Designing a Small Helical Binder for an Archaeal DUF460 Protein

How does a small protein hold on to a surface rich in lysine and arginine? These side chains are charged, flexible and comfortable in water, so a binder has to repay the cost of ordering them and displacing their solvent. Our target, a DUF460 domain-containing protein from Archaea, poses this problem at a largely helical site where basic residues lie among polar loops and nonpolar patches.

The target sequence, which may be one domain of the protein, is: MDKLTIIGIDPGTTKSYAVLDLNGNILEVKSSKKLDASKITNNVFKFGKPVLIGTDVKKVPNFVEKIASGLGAKVFKPQTDLQSKHKSRLVKKFLKKRNIEINNKHENDALISAILAYKSIKPLLNKIENKYSNLNTDEIKNLVLKENINIKQAISMIPD

The starting design is a 64-residue minibinder: MTTEKMLEILKKKLEAAKKESDGDYDELDDAYENSQFALDQYDDFEEYQKAQQKMYQLFLKSLQ

Computed backbone of the complex, before any changes:
């Protein structure tokens, strides 16, 4: 099964995306005025199967929903828009132990969106890894996140 | 434990971390993250999401 990924997207005239794996490792961060939904979709599929697309705003932009639909991934949105000062601290803390350079504000916002999505499911991912490590945990995660079902239902769907 | 008890425990941890760190973001985020194991009690994804969102709102409130 392909690696599972989390995508963060910053729409605008300069479009940006960030790709994380389910351990929070940054696989790519990219921006361009020439990116569109089709190009982002094609690019992120090279890293694996996206299961979650993040935003940093409660009102999900249409561009994000279009990409999520094309990827077959769910959308995460925060209940409240994140304040600018908190965005800066969130990224600084996340990057503290990583050798990753962020080139501009658009890439920073895309990364924030991915981090928020990752943080929203990290406890669930840890539970699956810790309690069901003898099973195909990647398939359990894929089913729970894509099908919006509980862990026991996902386990029942996995072949012996 | 109940969701209400879980949230009460988180609120107290965030208040303590806020006082001890003078509102430092990293310390509040650590306190929040260290409390998230309580979400292990939810087997239903919808109930997990509801509880996680309530915990996150308490964290955001602690940042004021």
């Amino acid at each position: 099964m392909d690696k599972l990924t989390i995508i963060g997207i910053d729409p605008g005239t300069t479009k940006s995306y960030a790709v994380l794996d389910l351990n929070g490792n940054i696989l790519e961060v990219k921006s361009s005025k020439k990116l569109d939904a089709s190009k982002i979709t094609n690019n992120v599929f090279k890293f694996g199967k996206p299961v979650l697309i993040g935003t940093d705003v409660k009102k999900v932009p249409n561009f994000v929903e279009k990409i999520a639909s094309g990827l077959g991934a769910k959308v995460f949105k925060p209940q409240t828009d994140l304040q600018s000062k908190h965005k800066s601290r969130l990224v600084k803390k996340f990057l503290k132990k990583r050798n990753i350079e962020i080139n501009n504000k658009h890439e920073n916002d895309a990364l924030i969106s991915a981090i928020l999505a990752y943080k929203s499911i990290k406890p669930l991912l840890n539970k699956i890894e810790n309690k069901y490590s003898n099973l195909n945990t990647d398939e359990i995660k894929n089913l729970v996140l894509k099908e919006n079902i509980n862990i026991k239902q996902a386990i029942s769907m996995i072949p012996d | 434990m109940t969701t209400e008890k879980m949230l009460e425990i988180l609120k107290k941890k965030l208040e303590a971390a806020k006082k001890e760190s003078d509102g430092d973001y990293d310390e509040l985020d650590d306190a929040y993250e260290n409390s998230q194991f309580a979400l292990d009690q939810y087997d239903d994804f919808e109930e997990y999401q509801k509880a996680q969102q309530k915990m996150y709102q308490l964290f955001l409130k602690s940042l004021q």

Every structure and every effect on binding described here is computed from a model of the interface, and none is measured. Each variant makes one substitution in the best design so far and is compared with it.

We begin with aspartate 29 to proline. In the binder's second helix, Asp29 lies against the target's Lys93 and forms salt bridges with it and Lys119. Following this substitution, the binder is predicted to bind much more weakly. The variant cannot be placed reliably on the target. Proline removes the charge and lacks the backbone NH needed within a helix, and either could be responsible.

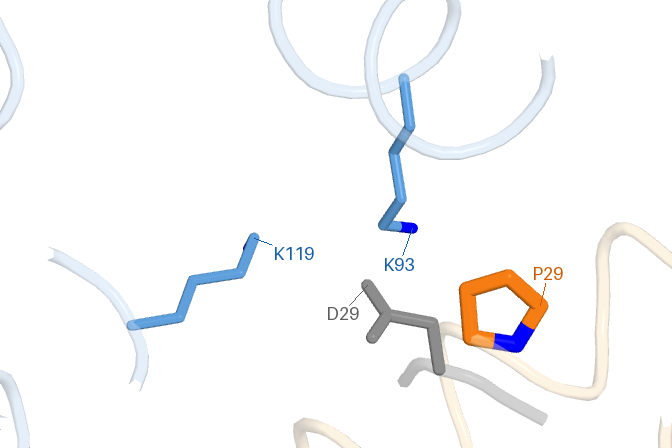
Aspartate 29 to proline beside the target's Lys93 and Lys119, with the old side chain in gray, the new one in orange and target residues in blue. These views use one predicted model apiece and draw its polar contacts as dashes; the discussion ignores those that don't recur across predictions.

Next is leucine 60 to asparagine, in the third helix, where the leucine only grazes the target's Thr80 and Leu82. When binding is modelled, the substitution hurts it greatly. Asparagine grazes the same residues. The binder's Tyr56 now reaches target Pro78, but its Asp40 no longer rests against Lys127, and its Gln57 loses a hydrogen bond to Thr80. A small polar group may suit this spot poorly, and asparagine is also a weak helix former.

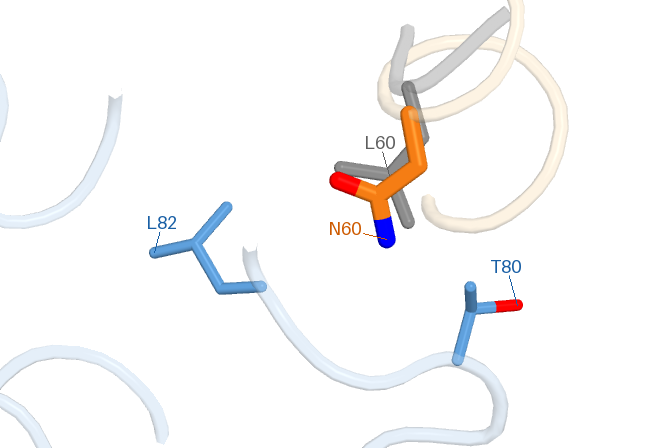
Leucine 60 to asparagine, with the target's Thr80 and Leu82.

Consider aspartate 44 to tyrosine. Asp44, in the loop before the third helix, makes only glancing contact with the target's Asn150. For this variant, predicted binding deteriorates. The tyrosine finds no lasting partner, and contacts disappear from binder Asp40 to Lys127, Phe45 to Asn148 and Gln57 to Thr80. Aspartate often stabilizes the start of a helix, so its role here may be to position its neighbors.

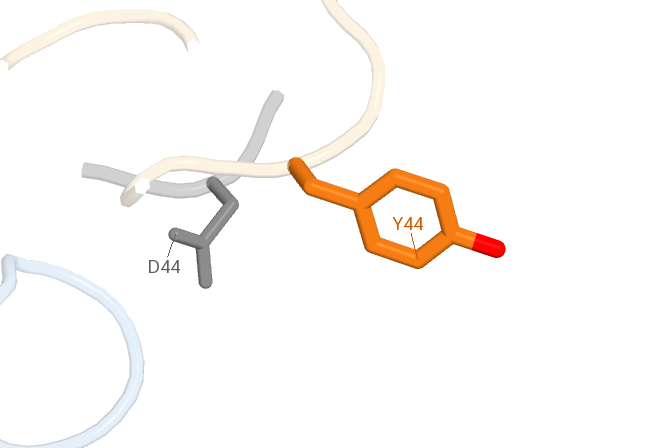
Aspartate 44 to tyrosine, with the old binder laid onto the new pose and no target residue near enough to draw.

Near the binder's C-terminus we try leucine 63 to histidine. Leu63 rests against the target's His86. The computed effect is a large reduction in binding, and the model gives no dependable arrangement of the complex. Leucine plausibly offers the target's ring a nonpolar surface that the more polar histidine cannot match.

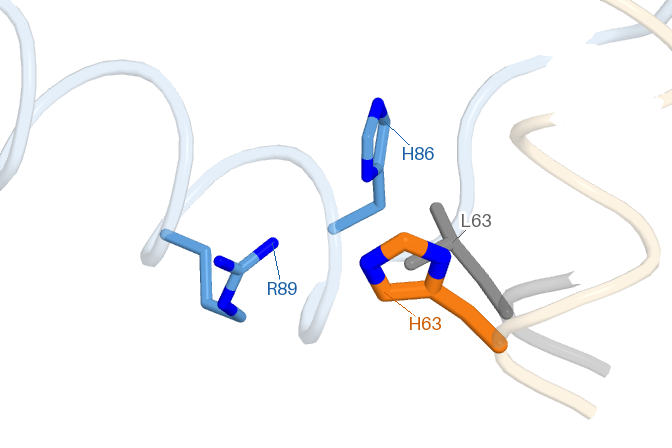
Leucine 63 to histidine, with the target's His86 and Arg89.

Now take phenylalanine 45 to tyrosine. At the start of the third helix, Phe45 nestles among the target's Leu124, Val144, Leu145 and Asn148. In essence, the substitution leaves predicted binding where it was. Tyrosine meets the same residues, which suggests that the ring does the work and the hydroxyl is merely tolerated. We keep phenylalanine.

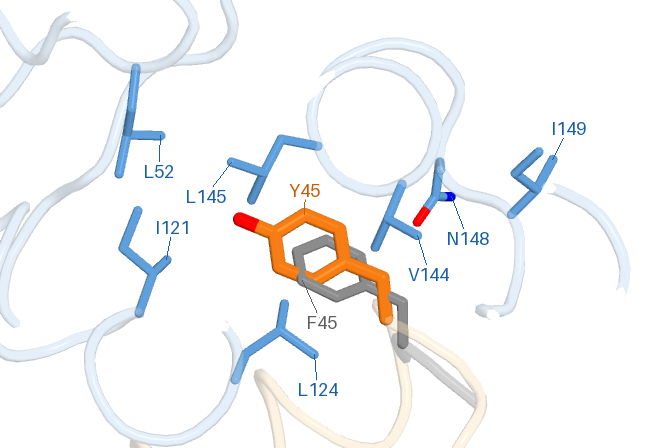
Phenylalanine 45 to tyrosine, among target residues including Ile121, Leu124, Val144, Leu145 and Asn148.

Aspartate 30 to glutamate lengthens a second-helix side chain that forms a salt bridge with the target's Lys93. The consequence in the model is that binding worsens sharply. Glutamate hardly reaches the lysine, and the binder's Asp26 also stops leaning against it. Since the charge is unchanged, the extra methylene probably misplaces the carboxylate.

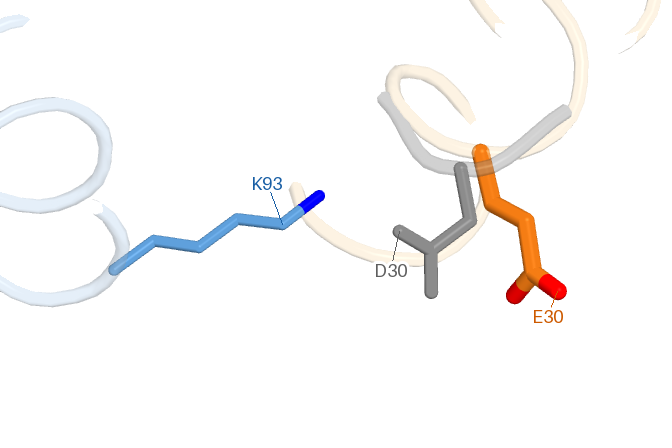
Aspartate 30 to glutamate, with the target's Lys93.

We turn to tyrosine 48 to leucine, in the third helix. Tyr48 donates a hydrogen bond to the backbone of the target's Ser120 and lies against Pro123 and Leu124. After this change, the binder is expected to bind far more weakly. No trustworthy complex emerges. Leucine remains hydrophobic but gives up the flat ring and the hydroxyl together, so we cannot say which matters more.

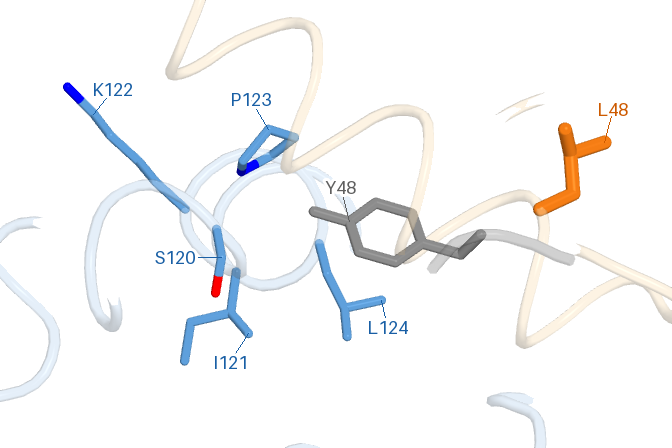
Tyrosine 48 to leucine, with the variant laid onto the earlier design's pose beside target residues Ser120 through Leu124.

Further along that helix comes glutamine 53 to serine. Gln53 lies alongside the target's Gln79. Evaluated in the model, the substitution hurts binding. Serine makes a hydrogen bond to Gln79 in place of the broader contact. A new hydrogen bond need not be a net gain, since it replaces bonds to water, and the shorter side chain likely covers less of the target.

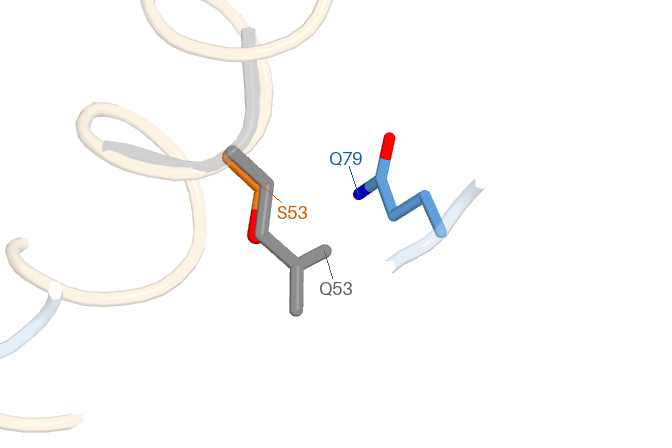
Glutamine 53 to serine, with the target's Gln79.

With leucine 60 to tyrosine, we return to the side chain that brushes the target's Thr80 and Leu82. For this variant, predicted binding persists about unchanged. The ring settles against Leu82, but the closer contact brings no clear advantage, and leucine stays. Together with the asparagine result, this suggests that the position needs a sizable, largely nonpolar side chain without being strict about shape.

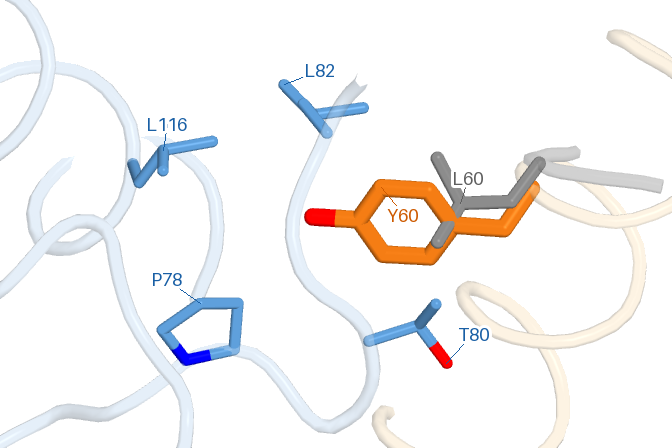
Leucine 60 to tyrosine, with the target's Pro78, Thr80, Leu82 and Leu116.

Aspartate 29 to histidine again replaces the carboxylate paired with the target's Lys93 and Lys119. Relative to the best design so far, computed binding is greatly reduced. Histidine touches Lys93 and hydrogen bonds to it, but the salt bridges are gone, as is the close fit of binder Asp26 against Lys93 and Asp40 against Lys127. Proline and histidine both remove the negative charge, which is the simplest explanation for their shared outcome.

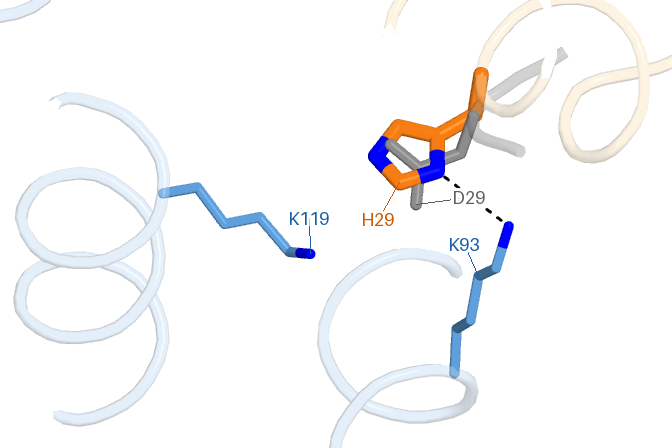
Aspartate 29 to histidine, with the target's Lys93 and Lys119.

One helical turn along is glutamate 33 to tyrosine. Glu33 forms a salt bridge with the target's Lys119. Put simply, the substitution pushes predicted binding far downward. Tyrosine only skims the target's Asn126, and the binder's Phe45 loses contact with Asn148. We seem to have traded a charge pair for a ring with little to lie against.

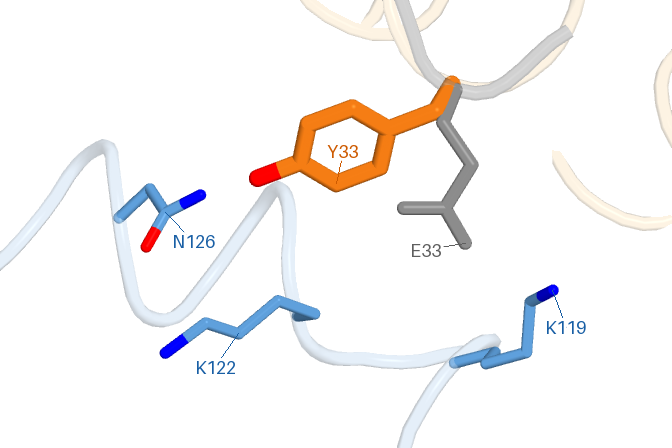
Glutamate 33 to tyrosine, with the target's Lys119, Lys122 and Asn126.

Aspartate 30 to glutamine revisits the other acid that pairs with the target's Lys93 from the middle of this stretch. Here the prediction is that binding worsens. Glutamine, like glutamate, makes only faint contact with the lysine. The common factor appears to be length, although the contacts do not explain why the neutral amide costs less than the acid.

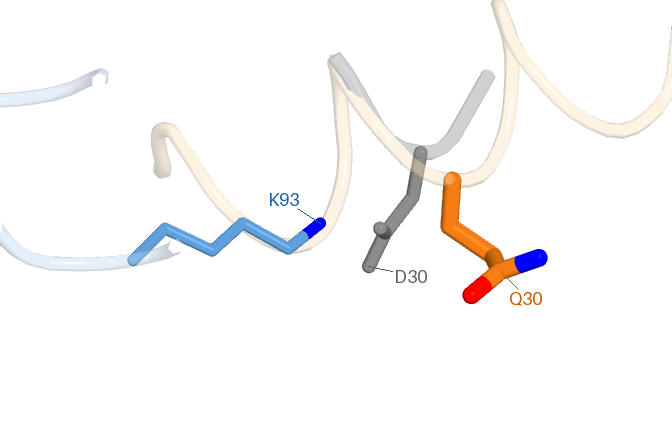
Aspartate 30 to glutamine, with the target's Lys93.

Next we examine glutamine 52 to aspartate. In the third helix, Gln52 rests against the target's Ser120. Following this substitution, the binder is predicted to bind far more weakly, and its position on the target becomes uncertain. A short carboxylate may lose its water here without reaching a compensating charge. A basic target does not necessarily welcome an acid at every position.

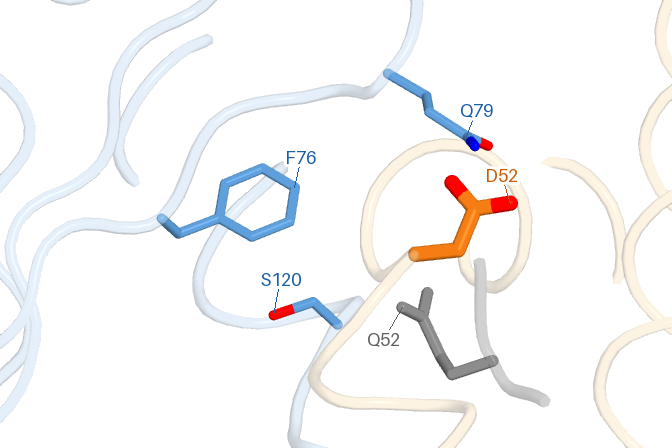
Glutamine 52 to aspartate, with the variant laid onto the earlier design's pose near the target's Phe76, Gln79 and Ser120.

Now consider tyrosine 25 to proline. At the start of the second helix, Tyr25 leans on the target's Arg89 and Leu90. When binding is computed, the substitution helps, and this variant becomes the best design so far. Proline keeps only the Arg89 contact, while nearby binder acids change partners. Asp26 forms a salt bridge with Lys93, and Asp29 forms one with Arg89 while giving up Lys119. Neither lies as closely along Lys93 as before, and farther away, binder Asp43 meets Ile151. Proline fits well in a helix's first turn, where its missing NH costs little, so it may steady the helix and let the acids settle differently.

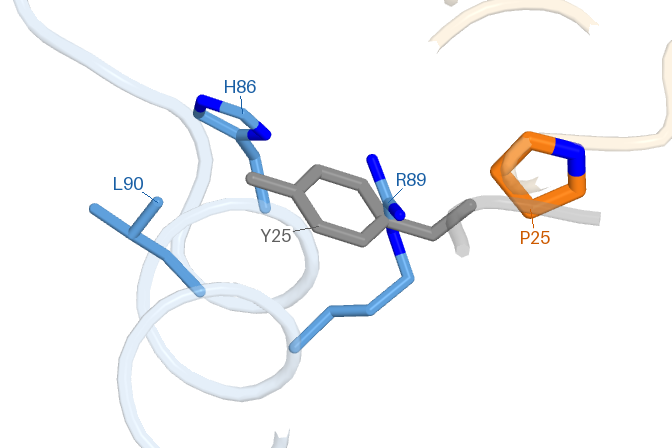
Tyrosine 25 to proline, with the target's His86, Arg89 and Leu90.

With Pro25 in place, we try glutamine 52 to tyrosine, again replacing the side chain that rests against the target's Ser120. For this variant, predicted binding improves, and it becomes the best design so far. The ring spans the target's Phe76, Lys119 and Ser120. The binder's Tyr48 also closes against Ser120, and its Asp43 reaches Lys152. This spot seems to reward a broad surface that can cover an aromatic ring and a lysine's hydrocarbon stem, something aspartate cannot supply.

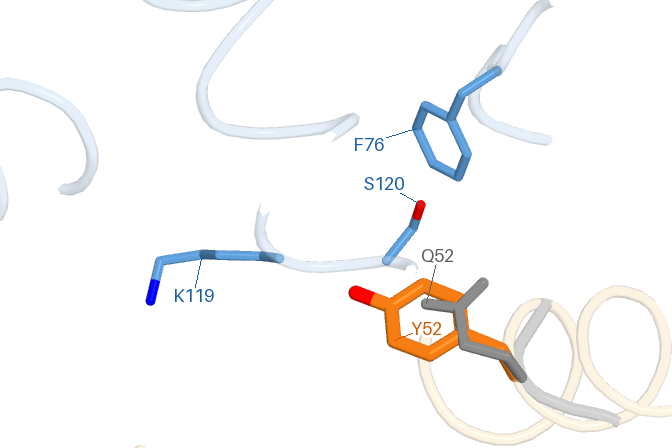
Glutamine 52 to tyrosine, with the target's Phe76, Lys119 and Ser120.

Aspartate 40 to asparagine alters the end of the second helix, where Asp40 lies against the target's Lys127 and makes a backbone hydrogen bond with it. Computed binding is comparable to that of the best design so far. Asparagine preserves these contacts, which evidently do not depend on the charge. We keep aspartate.

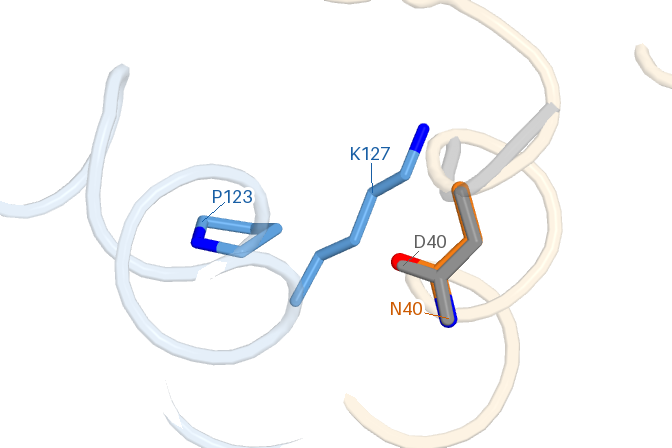
Aspartate 40 to asparagine, with the target's Pro123 and Lys127.

The best design overall carries tyrosine 25 to proline and glutamine 52 to tyrosine. It is predicted to bind far better than the starting design, with a confidently modelled interface.

Its sequence is: MTTEKMLEILKKKLEAAKKESDGDPDELDDAYENSQFALDQYDDFEEYQKAYQKMYQLFLKSLQ

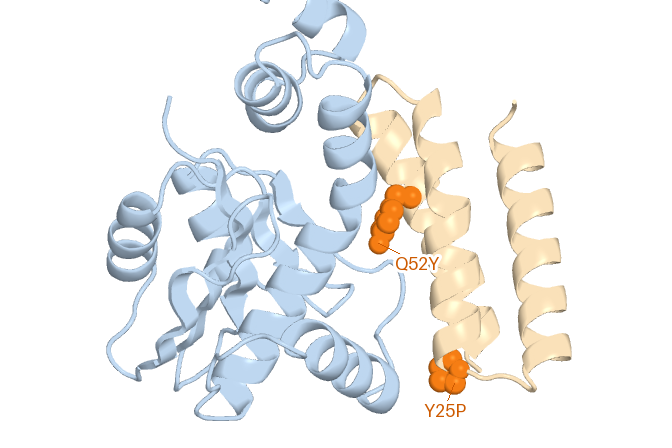
The final complex, with the target in pale blue, the binder in pale orange, and the substituted Pro25 and Tyr52 side chains as orange spheres.

What, then, does this target want? The predictions favor acids placed opposite its basic residues, with binder Asp26 and Asp29 facing Arg89 and Lys93, and Asp43 facing Lys127. Proline is favored at binder position 25, where that helix begins. Asp30, Glu33 and Asp44 are best retained, since replacing them weakens predicted binding in the starting design, although none makes a notable contact in the final model. Position 40 accepts an acid or its amide.

On the third helix, the predictions favor aromatic side chains: phenylalanine or tyrosine at 45 against the target's Leu124 and Leu145, tyrosine at 48 over Ser120 and Pro123, and tyrosine at 52 beside Phe76. They also favor glutamine at 53 beside the target's Gln79, leucine or tyrosine at 60 near Leu82, and leucine at 63 against His86. They argue against removing the charge at 29 or 33, lengthening the side chain at 30, shrinking those at 48 or 53, putting an acid at 52, and bringing asparagine to 60 or histidine to 63.